The target is an acyl-CoA thioester hydrolase from Flavobacteriales.

Target sequence: MGLLLELKIKKTIMTLEEKILKAETRIFKAVFPSTTNHYDTLFGGTALYHMDEVAFIAATRFSRQKMVTVSSDKIDFKKPIPAGTIIELVGSVTHVGNTSLKVKVEIFIEQMYSDNREKAITGEFTFVAIDDDKQPVSIIKD

Starting binder sequence: NMRADVRLFLSRRFRYSLVKSEADYQAFHDEGVELLSKFYGPEYRDELEEIVQEFLDEQKAAQ

Modelled complex:
């Protein structure tokens, strides 16, 4: 066991942490009336669509591999998203397995004319890396 | 409207997913209805099931 093995371990850890940080994805959207229901809140399918997009982007930016969504769960819907607000979606890689990875997506509501920011929705998305034959493949961690 | 909103979501999720077998189709259906029901509310479940099934039937016909 030696200094060389310790240095390889440290490099691997720093590379993985660096990839996680660089993959973090933030998207800002204005919530217009055309995307809201009759209660003036964002359509549920639109919200989910944005979450899927942010999660997919984060997973792809981390791995640079073909990624497919396997599941989403742990959806915590704390509050509806009103028209006339700005939303920020943040996708963060939280777990890297052999062929799968998990992305946490958070949606924050931001008022247009103040700096108030509050969490509205969270969820967890699981992706699997695939090859050209659509078979699971090991995730590149470096 | 809700139908258009739901169909856009399903189209996107389907493209990001690998749906090949009948089991894959059933899993996609069940997860889609569950997720959409959380966002729209349980009173919309029957309509959501109809929309999701209709979408998946279209995808099967296109394969």
């Amino acid at each position: 066991m030696g200094l060389l093995l310790e240095l390889k371990i440290k490099k691997t850890i720093m590379t993985l942490e660096e990839k996680i940080l660089k993959a973090e994805t933030r998207i800002f959207k204005a919530v217009f009336p055309s995307t809201t229901n009759h209660y003036d809140t964002l359509f549920g399918g639109t919200a989910l669509y944005h979450m899927d997009e942010v999660a997919f982007i984060a997973a792809t930016r981390f791995s640079r591999q073909k990624m497919v969504t396997v599941s989403s769960d742990k959806i915590d819907f704390k509050k509806p998203i009103p028209a006339g607000t700005i939303i920020e979606l943040v996708g963060s890689v939280t777990h890297v397995g052999n062929t799968s990875l998990k992305v946490k997506v958070e949606i924050f509501i931001e008022q247009m004319y103040s700096d108030n920011r509050e969490k509205a929705i969270t969820g967890e998305f699981t992706f699997v890396a695939i090859d050209d034959d659509k078979q699971p493949v090991s995730i590149i961690k470096d | 409207n809700m139908r258009a909103d739901v169909r856009l979501f399903l189209s996107r999720r389907f493209r990001y997913s690998l749906v090949k077998s009948e089991a894959d189709y059933q899993a996609f259906h069940d997860e889609g209805v569950e997720l959409l029901s959380k966002f729209y509310g349980p009173e919309y479940r029957d309509e959501l099931e109809e929309i999701v099934q209709e979408f998946l039937d279209e995808q099967k016909a296109a394969q």

All structures and binding effects described here are inferred by computation rather than observed.

## Trial 1: Positions 16 and 35

With Tyr16→Phe and Leu35→Ala, predicted binding weakens greatly. In the starting design, which remains the incumbent (the best design so far), binder Tyr16 rests against target Phe56 and binder Leu35 against target Ile75. The variant cannot be placed reliably, and the effects of removing a hydroxyl and shortening a hydrophobic side chain cannot be separated.

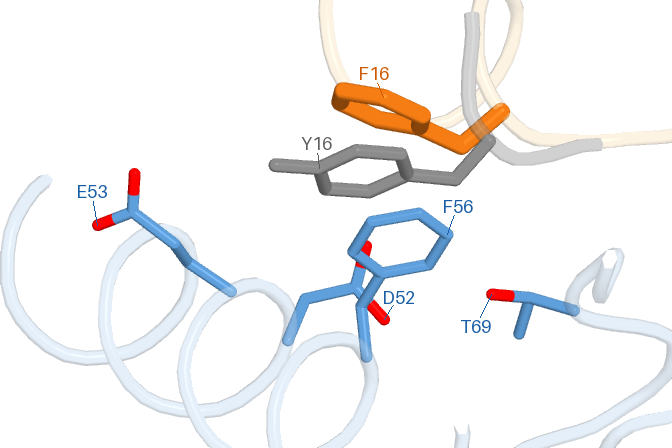
Tyr16→Phe near target Phe56 and Thr69, with the old side chain gray, the new one orange and target residues blue. The close-ups each come from a single predicted structure, whose polar contacts are dashed; the text follows the consensus of the predictions, so the two can differ.

## Trial 2: Position 9

In terms of predicted binding, Phe9→Tyr is a step backward from the incumbent. Phe9, in the binder's first helix, lies against target Gly45, Leu48 and Tyr49. The added hydroxyl may be poorly accommodated there, although the variant's pose is too uncertain to confirm this.

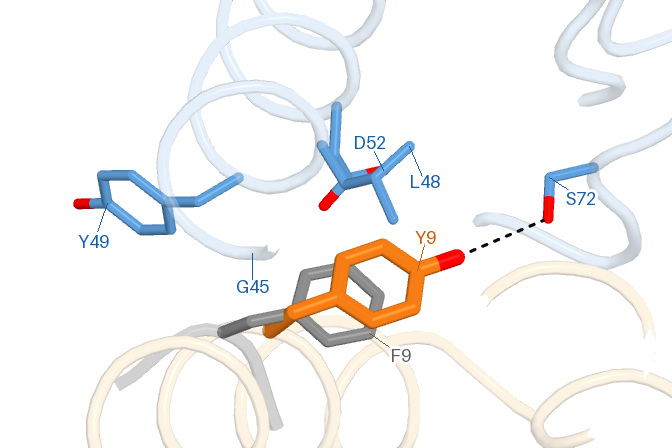
Phe9→Tyr with target Gly45, Leu48 and Tyr49.

## Trial 3: Positions 12 and 16

In this binder, Arg12→Tyr with Tyr16→Val reduces modelled binding. The original first-helix residues contact target Tyr49 and Phe56, respectively. No dependable pose emerges; valine's low helix propensity could contribute, but so could the loss of arginine.

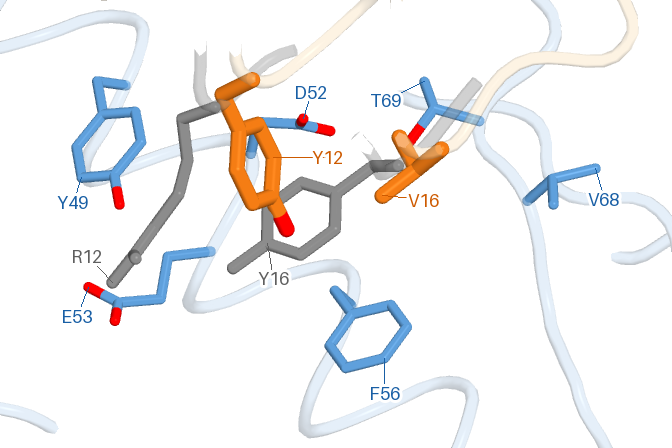
Arg12→Tyr and Tyr16→Val with target Tyr49, Phe56 and Thr69.

## Trial 4: Position 31

The Glu31→Trp variant is expected to lose affinity for the target. From the binder's second helix, Glu31 hydrogen-bonds to the backbone and side chain of target Ser72. The new contacts are uncertain, but a bulky indole lacks the acceptor oxygens this site appears to need.

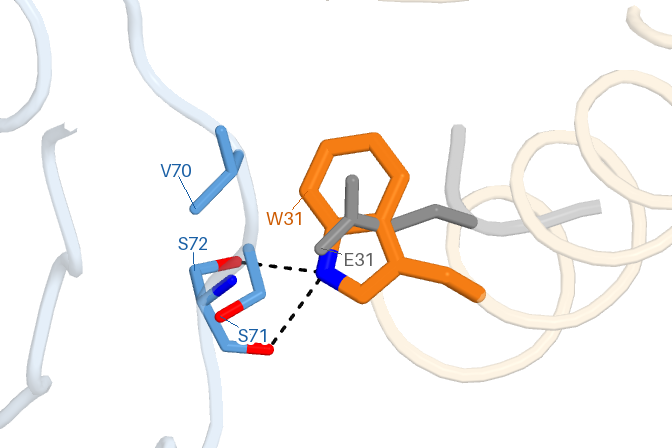
Glu31→Trp beside target Val70, Ser71 and Ser72.

## Trial 5: Position 9

With Phe9→Leu, computed binding holds about steady, and the incumbent stays. Leucine still touches target Leu48 but exchanges Gly45 and Tyr49 for Asp52. Gains elsewhere, including a salt bridge from binder Arg12 to target Asp52, may offset hydrogen bonds lost by binder Asp5 and Glu31.

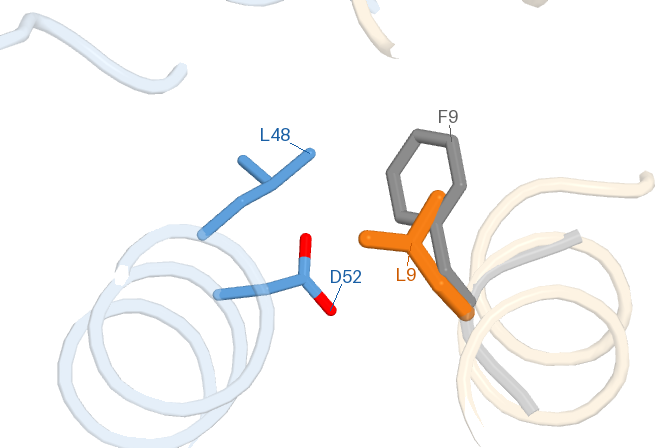
Phe9→Leu with target Leu48 and Asp52, the old binder superimposed on the new pose.

## Trial 6: Position 9

In terms of predicted binding, Phe9→Trp is a large improvement, and the variant becomes the incumbent. Tryptophan preserves the packing against target Gly45, Leu48 and Tyr49 and adds a hydrogen bond to Asp52. Its ring NH probably offers a donor in a geometry that tyrosine's hydroxyl cannot match. Binder Leu8, Ser17 and Lys38 also gain contacts, with target Tyr49, Thr69 and Ile75, respectively.

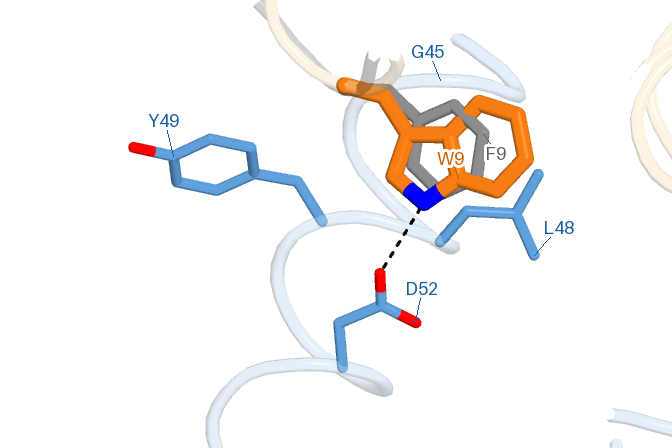
Phe9→Trp among target Gly45, Leu48, Tyr49 and Asp52.

## Trial 7: Positions 12 and 39

Together, Arg12→Ile and Phe39→Leu sharply reduce modelled binding and leave the pose unresolved. In the incumbent, binder Arg12 hydrogen-bonds to target Tyr49, while binder Phe39 occupies a hydrophobic pocket that includes target Leu48, Met51, Ile75, Phe77 and Ile121. Isoleucine's side chain cannot form that bond and leucine may underfill the pocket, so either could be responsible.

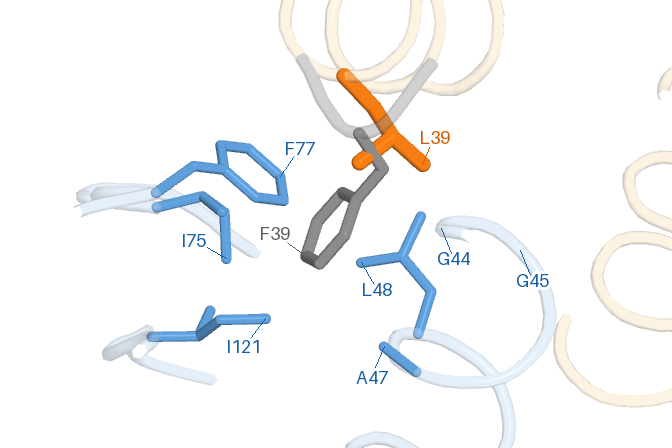
Phe39→Leu with target Leu48, Ile75, Phe77 and Ile121.

## Trial 8: Position 18

The Leu18→Ser variant is predicted to lose much of its affinity. Leu18, in the loop between the binder's helices, lies against target Val68 and Lys134. The variant has no reliable placement, but a small polar serine presumably cannot replace this nonpolar contact.

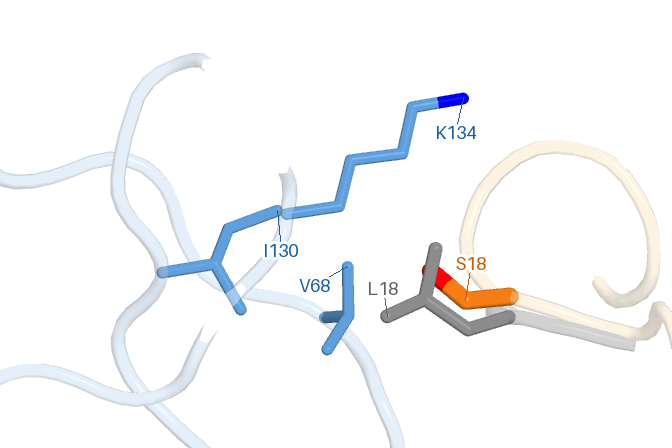
Leu18→Ser near target Val68, Ile130 and Lys134, the variant superimposed on the earlier pose.

## Trial 9: Positions 16 and 17

With Tyr16→Arg and Ser17→Gln, predicted binding improves, and both are carried forward. At the end of the binder's first helix, Arg16 keeps the main-chain hydrogen bond with target Thr69 and trades packing on target Phe56 for a bond to the Asp52 backbone. Binder Gln17 retains serine's bond to the target Thr69 backbone, packs against that residue and also reaches the Val70 backbone. Longer polar side chains seem to suit these exposed peptide groups, though neither substitution can be credited alone.

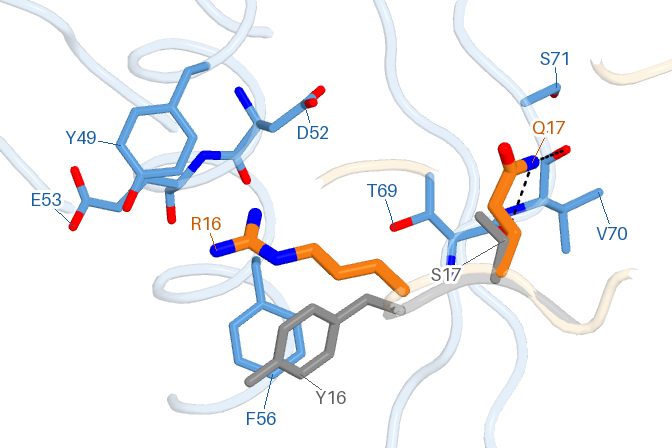
Tyr16→Arg and Ser17→Gln with target Asp52, Phe56, Thr69 and Val70.

## Trial 10: Position 31

For computed binding, Glu31→Leu is a long step backward. Leucine maintains contact with target Ser71 but forfeits the hydrogen bond to the Ser72 backbone, and binder Gln17 loses its bond to target Val70. As with tryptophan, the likely problem is a strand left without a polar partner.

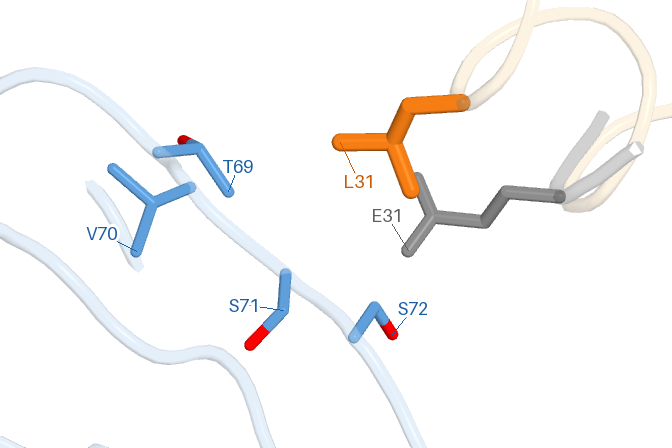
Glu31→Leu beside target Val70, Ser71 and Ser72.

## Trial 11: Position 5

In this binder, Asp5→Val greatly reduces predicted binding. Binder Asp5 hydrogen-bonds to the backbone of target Gly45 and Thr46 and to the Thr46 side chain, apparently capping the start of a target helix. The variant's pose is uncertain, but valine has no side-chain acceptor for this role.

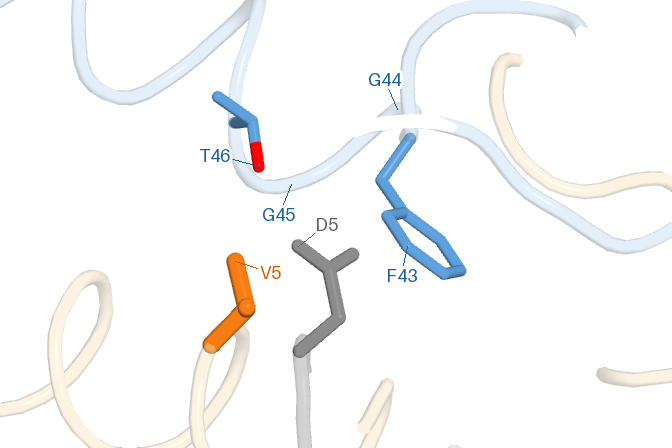
Asp5→Val with target Phe43, Gly45 and Thr46.

## Trial 12: Positions 1 and 9

The variant combining Asn1→Ser and Trp9→Phe is expected to lose affinity. Binder residue 1 only grazes target Phe43 in either form. Phenylalanine keeps the packing at position 9 but lacks the hydrogen bond to target Asp52, the likelier cause given the isolated opposite substitution in trial 6.

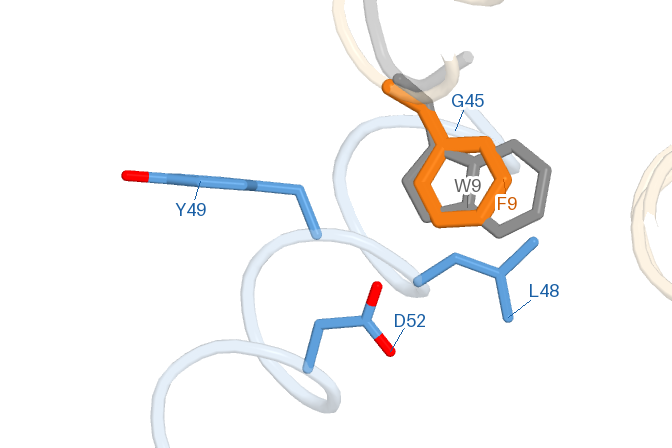
Trp9→Phe among target Gly45, Leu48, Tyr49 and Asp52.

## Trial 13: Position 8

With Leu8→Arg, modelled binding improves, giving a new incumbent. Leucine at this first-helix position has no persistent target contact in the preceding incumbent, whereas arginine lies against target Tyr49, plausibly because a long cationic side chain suits an aromatic ring. Binder Arg12 also regains a hydrogen bond to that tyrosine, lost in trial 9, and binder Tyr40 meets target Phe43.

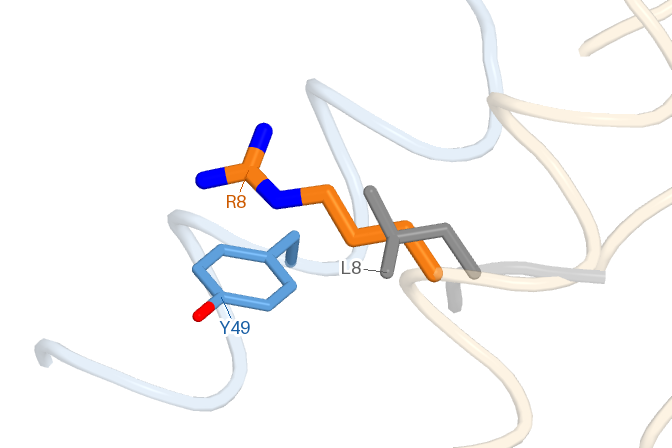
Leu8→Arg beside target Tyr49.

## Trial 14: Positions 13 and 38

In terms of predicted binding, Arg13→Met with Lys38→Asn is a major setback. Binder Arg13 forms a salt bridge with target Asp52 and a hydrogen bond with Ser72, while binder Lys38 leans on target Ile75. Methionine removes the charge and asparagine shortens the reach, but with both changed and no trustworthy pose, their shares are unknown.

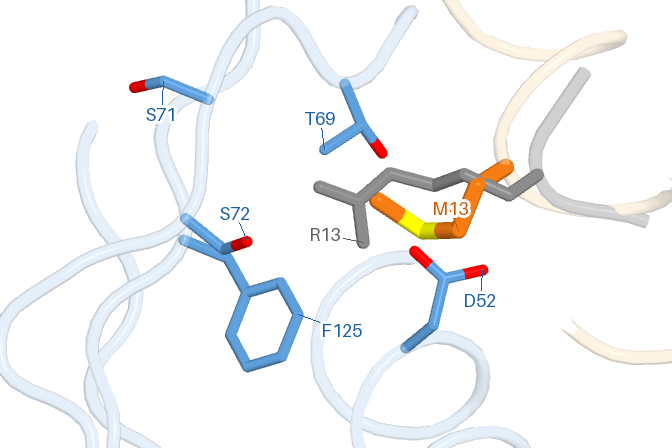
Arg13→Met with target Asp52, Thr69 and Ser72.

## Trial 15: Position 31

In this binder, Glu31→Gln leaves computed binding essentially unaltered and is not retained. Glutamine preserves the hydrogen bond to the target Ser72 backbone and adds packing against Ser71 and Ser72. Set beside tryptophan and leucine, it suggests that hydrogen bonding matters more here than charge.

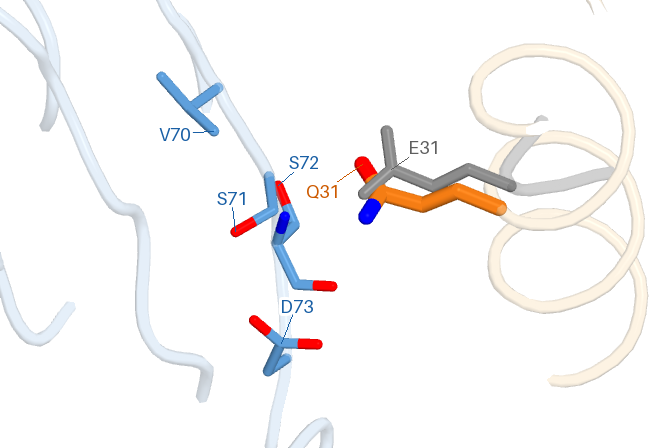
Glu31→Gln beside target Ser71 and Ser72.

## Trial 16: Position 5

The Asp5→Asn variant is predicted to lose a great deal of affinity, and its placement is unreliable. Asparagine resembles aspartate in size but is neutral. Together with the valine result, this suggests that the helix start at target Gly45 and Thr46 favors a negatively charged cap.

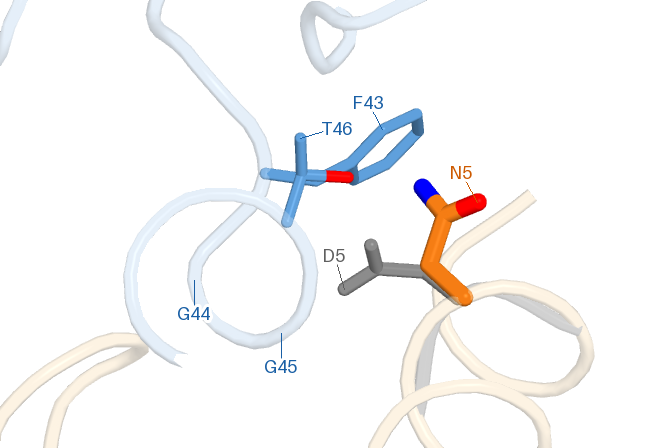
Asp5→Asn near target Gly45 and Thr46, the variant superimposed on the earlier pose.

## Trial 17: Positions 5 and 39

With Asp5→Lys and Phe39→Leu, modelled binding weakens severely, and no credible pose remains. Lysine reverses the charge facing target Gly45 and Thr46, while leucine removes the aromatic ring from the hydrophobic pocket. The other position 5 variants suggest that lysine could suffice for the loss; Phe39→Leu is never tested alone.

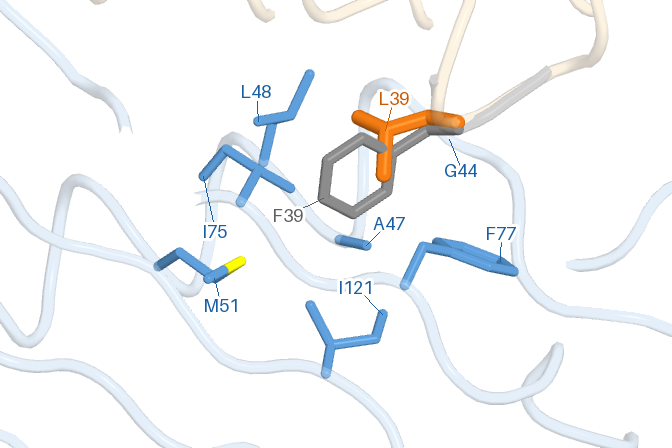
Phe39→Leu among target Leu48, Met51, Phe77 and Ile121, the variant superimposed on the earlier pose.

## The final design

The best design is that of trial 13, carrying Leu8→Arg, Phe9→Trp, Tyr16→Arg and Ser17→Gln. It is predicted to bind far better than the starting design, with a confidently modelled interface.

Final binder sequence: NMRADVRRWLSRRFRRQLVKSEADYQAFHDEGVELLSKFYGPEYRDELEEIVQEFLDEQKAAQ

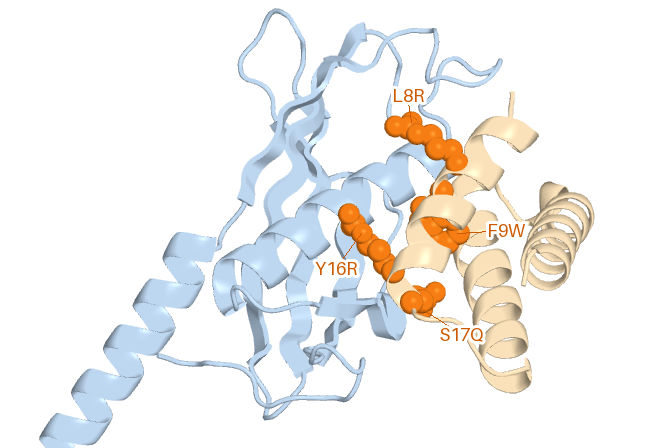
The final complex, with the target pale blue, the binder pale orange and side chains that differ from the start as orange spheres.

On the binder's first helix, the predictions favor aspartate at position 5 for target Gly45 and Thr46, and tryptophan at 9 to combine packing with a hydrogen bond to target Asp52. Arginines at 8 and 12 engage target Tyr49, and another at 13 pairs with Asp52. Arginine at 16 and glutamine at 17 are favored jointly; in the final model the former touches target Phe56, and they bond to the backbone of target Thr69 and Val70, respectively.

Further along the binder, the predictions favor a hydrophobic residue at 18 and an acceptor, glutamate or glutamine, at 31. Large nonpolar residues at 35 and 39 also appear preferred, though, like the arginines at 12 and 13, they are tested only in paired substitutions. The changes to avoid are loss of the carboxylate at 5, tyrosine at 9, a small polar residue at 18 and a hydrophobic one at 31.